# Substitutions in a nanobody against an avian armadillo repeat protein

The target is an armadillo repeat-containing domain-containing protein from Neognathae, possibly a single domain of it: MEEIPPSPHSVDADALQKLIHLLKATDDPLIQEQALITLSNSAAFSVNQDIIRNLGGLSVIGGMLLDCAPAVKEKALNALNNLSMNIKNQEEIQVSLLEGKNRSN

The starting nanobody, numbered sequentially along its chain, is: QVQLQESGGGLVQAGGSLRLSCKASGIAVSLYLMTWYRQAPGKERELVALILGDSVIITVDSVKGRFTISRDNVQNTVYLEMNNLKPEDTAVYYCNARKDRYGPSYWGQGTQVTVSS

Structure prediction before any mutation:
């Protein structure tokens, strides 16, 4: 096990897990929006794209496209756009969007 | 029974500092999503800061660098330290606790912060 010094662009997996949990812990669109902004900024970096996928974040963020305030949906799309830079994420995101669309219709 | 009691508000000059406290009973603040909101007259409620567990702290951009949320689990209290206060920070500040999206949300009665120019 190696200790990696913190950098301004990395977020450890525990923080990402708690941010994903925060999206599920509240229905307050103000909190959801801020959590999604933080996740989207983290998702600009490839290491975090893998971590967010492995934590189940793609499904959670994809589900935010249903029955949420417009500002929340916009931030979820921004986060998914960054997450889609990772090829392993692309198919999983597409499945999550399809499931969300079917439930909303 | 769950109660949240805010304190520490008041009148302060621009550039000054205040520390708000939210003392909880009936819940452990370490197990809840603890959030500070504020609402100025005629405006919508806005998020200020939140703390969840040991590693998630979110502070909104308008107060980032000036406000700090913290928690004391022994005193069962959440704090909002407010520095370099501006007239636009004038509002009633509310503490909120919630364990999950399907359960109840608990609110304090609020504390007034007034920042004079």
């Amino acid at each position: 096990m190696e200790e990696i010094p913190p950098s301004p662009h990395s977020v450890d997996a525990d923080a990402l897990q708690k941010l994903i949990h925060l999206l599920k812990a509240t229905d307050d669109p103000l909190i959801q929006e801020q959590a999604l902004i933080t996740l989207s900024n983290s998702a600009a970096f490839s290491v975090n794209q893998d971590i967010i996928r492995n934590l189940g974040g793609l499904s959670v963020i994809g589900g935010m496209l249903l029955d949420c305030a417009p500002a929340v949906k916009e931030k979820a799309l921004n986060a998914l756009n960054n997450l889609s830079m990772n090829i392993k994420n692309q198919e999983e995101i597409q499945v999550s969007l399809l499931e969300g669309k079917n439930r909303s219709n | 029974q769950v109660q949240l009691q805010e304190s520490g508000g008041g009148l302060v000059q621009a550039g000054g500092s205040l520390r708000l406290s939210c003392k909880a009973s009936g819940i452990a603040v370490s197990l809840y999503l603890m959030t500070w909101y504020r609402q100025a007259p005629g405006k919508e409620r806005e998020l200020v800061a939140l703390i969840l567990g040991d590693s998630v702290i979110i502070t909104v951009d308008s107060v980032k660098g000036r406000f700090t949320i913290s928690r004391d689990n022994v005193q069962n209290t959440v704090y909002l330290e407010m520095n370099n206060l501006k007239p636009e920070d004038t509002a009633v500040y509310y503490c909120n606790a919630r364990k999950d999206r399907y359960g109840p949300s608990y609110w304090g009665q609020g504390t007034q912060v007034t920042v004079s120019s």

Every structure here is a model, and every statement about binding is a prediction drawn from the modeled interface, with nothing measured.

## D54R/V56K/I58F

What happens when CDR2 of the binder takes D54R/V56K/I58F? Computed binding goes down, so the starting design remains the template, the best design so far and the base for the next variant.

In the template, V56 lies against target K18 and L19, I58 meets target Q34 and A35, and D54 has no lasting contact. The variant cannot be placed reliably on the target. A lysine beside target K18 could be repelled, but the other substitutions may share the blame.

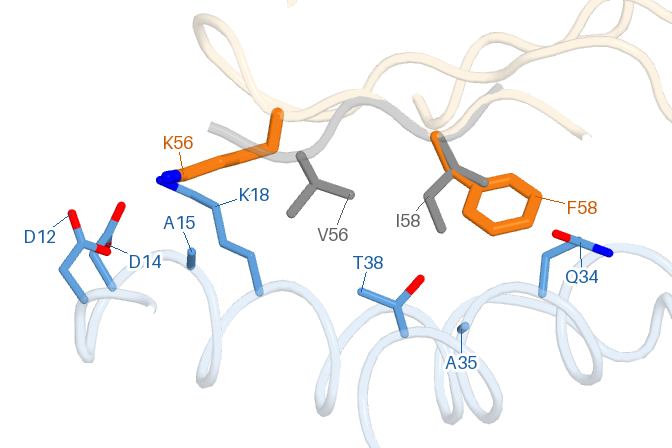
I58F and V56K are laid onto the earlier design's pose near target K18, Q34 and A35, with old side chains gray, new ones orange and target residues blue. Here and below, any dashes link polar atoms that lie close in one sampled model; the description keeps to bonds found in a majority of the models.

## I58F/D100M/R101S

How does I58F/D100M/R101S fare, with substitutions in both CDR2 and CDR3? It scores below the template.

Binder D100 only grazes target A25, whereas R101 lies along target K24, A25 and T26 and makes a backbone-to-backbone hydrogen bond with A25. Serine could keep that bond but would cover much less surface. I58F appears in both variants so far, but never alone, and the uncertain pose leaves the cause open.

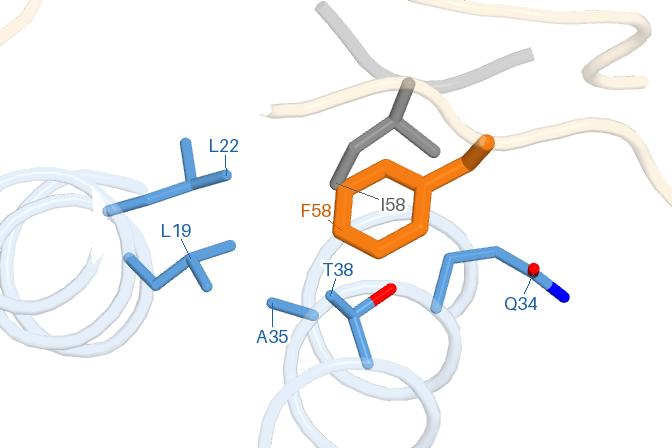
I58F is shown with target L19, L22, Q34, A35 and T38.

## V56W/K99W/D100N

What do the two tryptophans and the asparagine of V56W/K99W/D100N do? Predicted affinity falls.

Binder K99 and D100 only brush target A25, so they have little direct contact to lose. V56 sits against target K18 and L19, where a tryptophan may be too bulky. That remains a guess, since the model settles on no dependable pose.

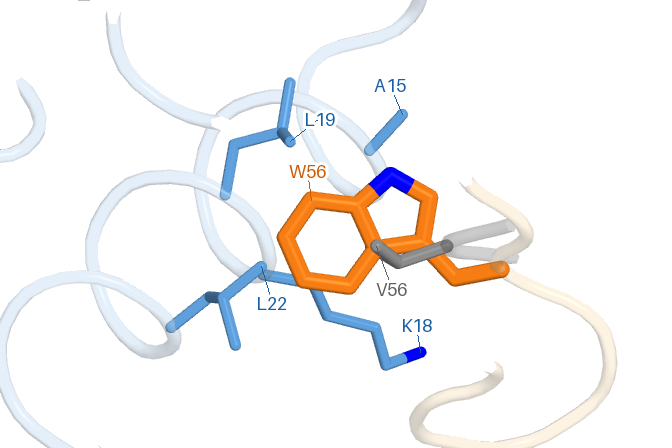
V56W is laid onto the earlier design's pose beside target A15, K18, L19 and L22.

## R101K

Does exchanging one positive side chain for another, R101K in CDR3, matter? It does: computed binding goes up, and this variant becomes the template.

Binder K101 keeps the backbone hydrogen bond to target A25 and the contacts with A25 and T26, while trading target K24 for D27. A positive side chain plausibly sits better beside an aspartate than beside a lysine, although no salt bridge is seen.

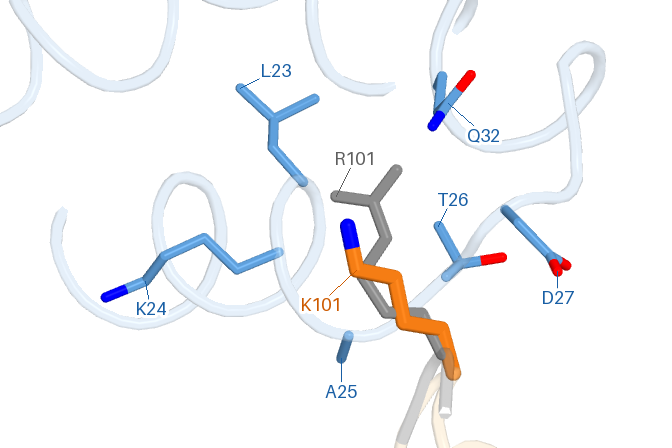
R101K is shown with target K24, A25, T26 and D27.

## A28T/L31D/K101R

And if A28T/L31D/K101R alters CDR1 while restoring the arginine? The calculation disfavors it.

Binder positions 28 and 31 make no stable contact with the target before or after. R101 holds the backbone bond to target A25 and still meets A25 and T26, but the contact with D27 is gone. This agrees with the preference for lysine, though indirect effects from CDR1 cannot be excluded.

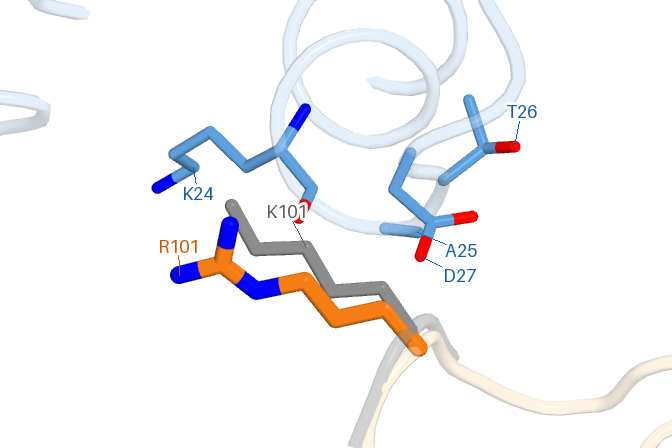
K101R is shown beside target K24, A25, T26 and D27.

## S55R/R98Q/D100S

Where does S55R/R98Q/D100S stand? It scores far below the template.

Binder S55 in CDR2 hydrogen-bonds to target D14 and touches A15, R98 in CDR3 forms a salt bridge with target D27, and D100 skims target A25. Glutamine cannot make that salt bridge, and arginine is much larger than the serine it replaces. Without a trustworthy pose, these possible costs cannot be separated.

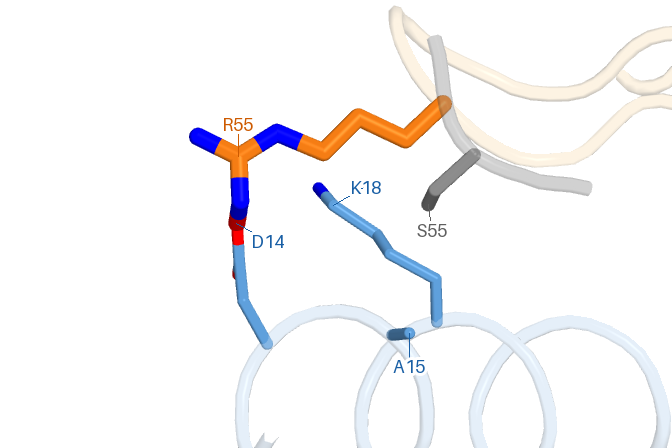
S55R is shown with target D14, A15 and K18.

## A28T/R98M/Y102D

What follows from A28T/R98M/Y102D, with one substitution in CDR1 and two in CDR3? Predicted affinity rises sharply, and all three pass into the new template.

Binder M98 gives up the salt bridge to target D27 and rests against T26, so that bridge is dispensable here. Binder positions 28 and 102 stay clear of the target. In CDR2, L52 gains contact with target K18, and V56 with target A15. Methionine's flexible, nonpolar chain may help the binder settle, but no variant isolates its contribution.

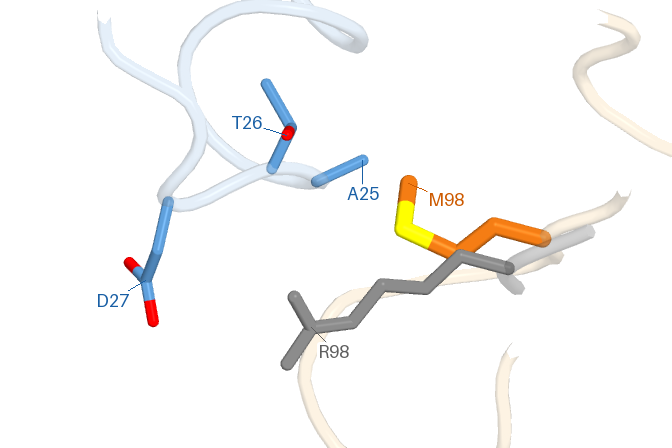
R98M is shown with target A25, T26 and D27.

## L50E

How does the interface respond to an acid in CDR2, L50E? Computed binding drops steeply.

Binder L50 nestles against target L22 and I31, both hydrophobic helix residues. With glutamate, the model finds no convincing pose. The likely reason is that a carboxylate must shed water to enter this patch and finds no polar partner to repay the cost.

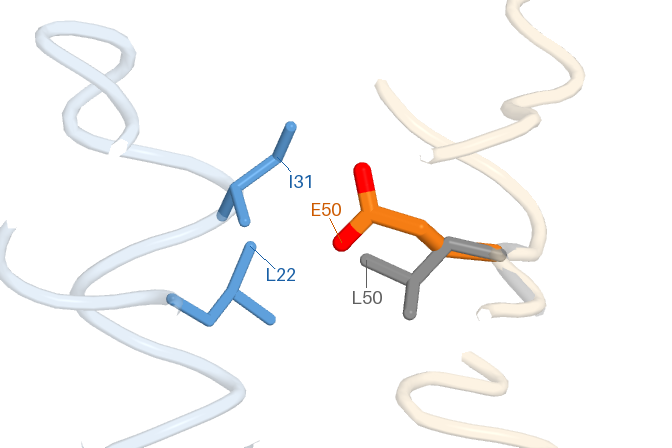
L50E is laid onto the earlier design's pose next to target L22 and I31.

## L52V/V56F/M98F

What about L52V/V56F/M98F, which changes size while keeping all three positions hydrophobic? The calculation strongly disfavors it.

In the template, binder L52 meets target K18, V56 meets target A15, K18 and L19, and M98 meets target T26. The variant has no reliable placement. Valine shortens one side chain while rigid rings replace the other two, so poor fit is a reasonable suspicion, though its location is unknown.

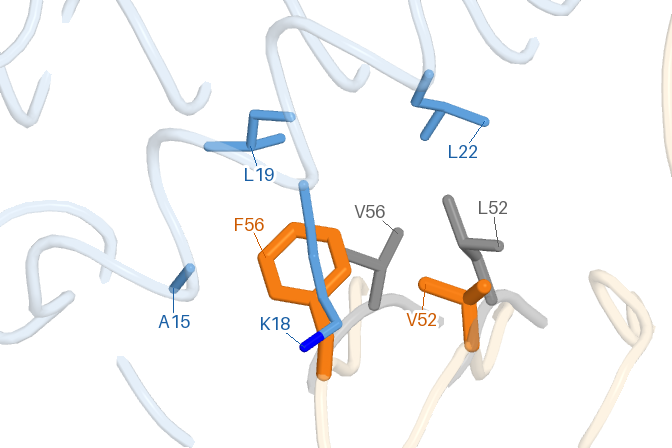
V56F and L52V are shown with target A15, K18, L19 and L22.

## L33Y/L52H/V56I

Which way does L33Y/L52H/V56I, spanning CDR1 and CDR2, move the prediction? Computed binding goes up, and this variant takes over as the template.

Binder Y33 keeps leucine's contact with target L22 and reaches A25 too, while H52 and I56 no longer engage the target steadily. Binder S55 leaves target D14 and A15 and hydrogen-bonds to K18. In the framework, Y37 gains contact with target L30, and R45 forms a salt bridge with target D28, as it did at the start. The gain may reflect this wider rearrangement, so tyrosine alone cannot be credited.

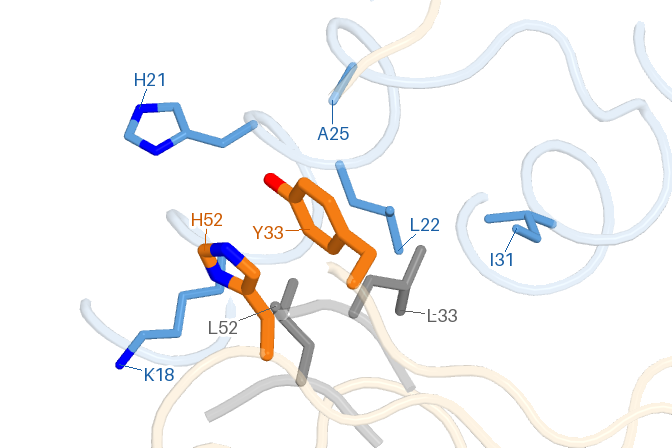
L33Y and L52H are shown with target K18, H21, L22, A25 and I31.

## L50I

Can the binder tell leucine from its isomer in L50I? It can, and predicted affinity falls.

Binder I50 keeps target I31 but loses L22. Binder Y33 leaves target A25 to lie against H21, hydrogen-bonding to it and to the backbone of K18. Those new bonds evidently do not compensate, and binder Y37 also loses target L30 while S55 loses its bond to target K18. Isoleucine branches closer to the backbone, which may keep it from spanning the patch.

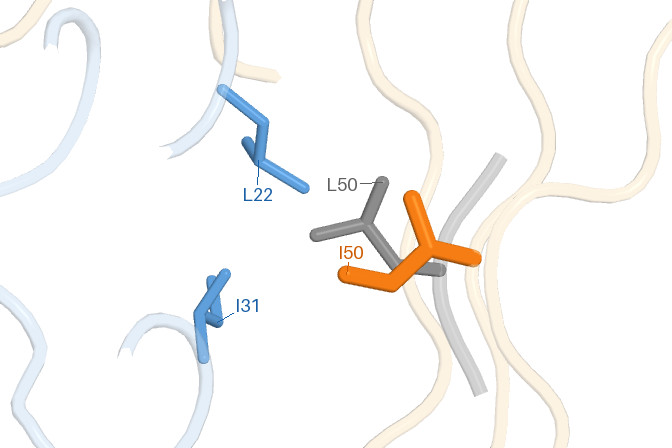
L50I is shown with target L22 and I31.

## I56L/I57S/T59N

What comes of reworking CDR2 with I56L/I57S/T59N? The variant scores below the template.

In the template it is binder I57 that covers target K18 and L19. S57 lets go, L56 takes over those contacts, and N59 just grazes target Q34. Binder S55 regains its bond to target D14 but stops lying against K18, and I58 trades target L22 for L19. The loop appears to shift, and leucine at 56 may be an imperfect stand-in for isoleucine at 57.

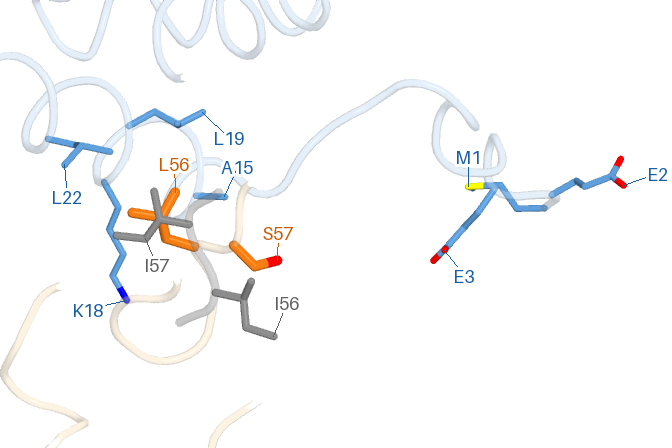
I56L and I57S are shown with target A15, K18, L19 and L22.

## M98Y

What does an aromatic ring in CDR3, M98Y, do on its own? Computed binding goes down.

Binder Y98 keeps target T26 and adds I31, while binder I57 loses target K18. Reaching more of the target locally is therefore no guarantee of a better prediction. The rigid ring may nudge the binder out of position where methionine can flex.

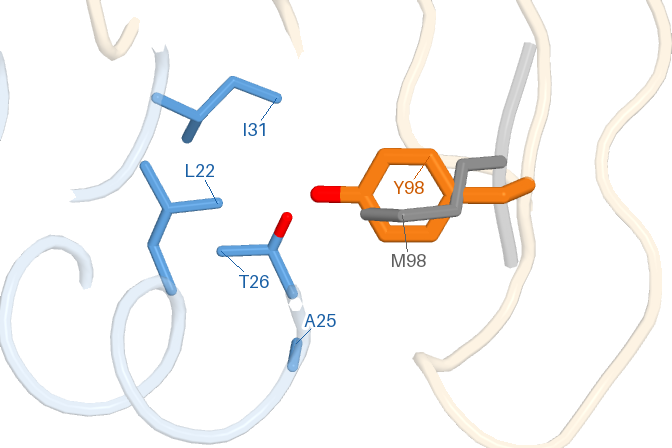
M98Y is shown with target L22, A25, T26 and I31.

## L50M/S55Q/I56Y

How does CDR2 take L50M/S55Q/I56Y? Predicted affinity falls a long way.

Binder M50 still meets target L22 and I31. Q55 loses serine's hydrogen bond and contact with target K18, and Y56 moves onto target K18 and L19 as binder I57 loses K18. Disruption around that lysine is a plausible cause, but methionine may also fit less well despite having the same neighbors.

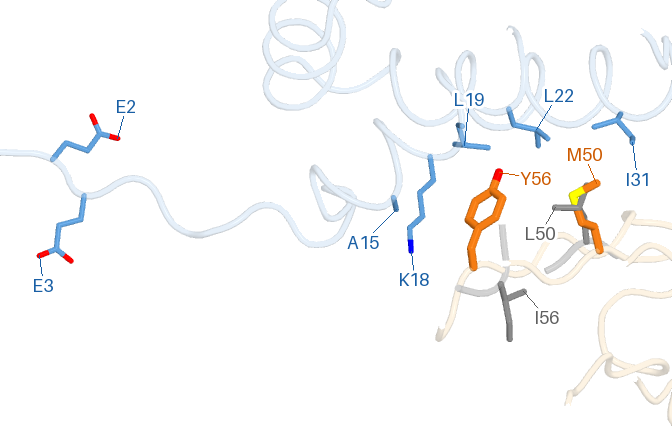
L50M and I56Y are shown with target K18, L19, L22 and I31.

## L50Y

What if CDR2 presents a ring to the hydrophobic patch, through L50Y? This variant scores far below the template.

Binder leucine bridges target L22 and I31, whereas tyrosine yields no credible pose. Its ring may be too large and its hydroxyl may lack a partner. Together with glutamate and isoleucine, this suggests that position 50 demands both nonpolar character and a particular shape.

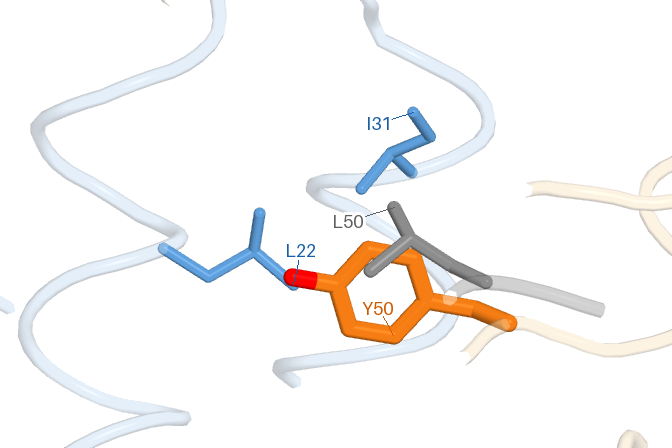
L50Y is shown with target L22 and I31.

## Y33W/I57V/M98Y

What is the effect of Y33W/I57V/M98Y, with a substitution in each CDR? It is heavily disfavored by the calculation.

Binder W33 adds target H21 to L22 and A25. The shorter V57 keeps target L19 but loses K18, and Y98 only skims target L22, A25, T26 and I31. A hydrogen bond to target K18 now comes from binder H52 in place of S55. M98Y already lowers computed binding alone, and the other substitutions may compound a poor fit.

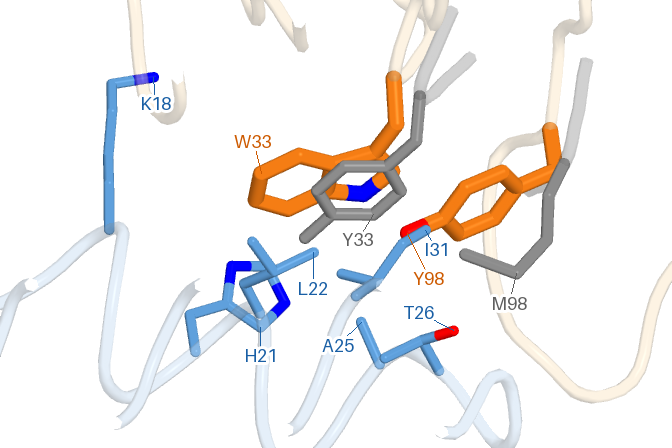
Y33W and M98Y are shown with target H21, L22, A25, T26 and I31.

## What the target asks of a binder

The best design overall carries A28T/L33Y/L52H/V56I/R98M/R101K/Y102D and scores far above the start, with a confidently modeled interface: QVQLQESGGGLVQAGGSLRLSCKASGITVSLYYMTWYRQAPGKERELVALIHGDSIIITVDSVKGRFTISRDNVQNTVYLEMNNLKPEDTAVYYCNAMKDKDGPSYWGQGTQVTVSS

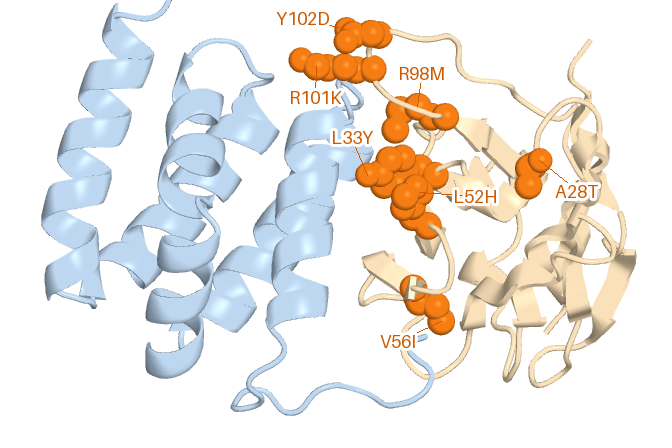
The whole final complex is shown with the target pale blue, the binder pale orange and the side chains that differ from the start as orange spheres.

The predictions favor a closely fitted hydrophobic center on the target's helices. Binder L50 spans target L22 and I31, and no replacement tried improves on it. Around it, binder Y33 covers target L22 and A25, I57 covers K18 and L19, and I58 covers L22, Q34 and A35. The framework contributes too, with binder L47 against target L30, I31 and Q34, and V60 against Q34.

At the edges, the favored design uses polar groups. Binder S55 hydrogen-bonds to target K18, while binder Y37 and R45 hold target D28 by a hydrogen bond and a salt bridge. These framework residues are never varied, so their importance is inferred from contacts alone. Along the target's A25 to D27 stretch, the predictions prefer lysine to arginine at binder position 101, and flexible methionine to tyrosine at 98.

The calculation argues most clearly against an acid, a ring or early branching at binder position 50, and against tyrosine at 98. Longer side chains at 55, aromatics at 56 and smaller residues at 57 also accompany lower predicted affinity, though only in combination with other substitutions.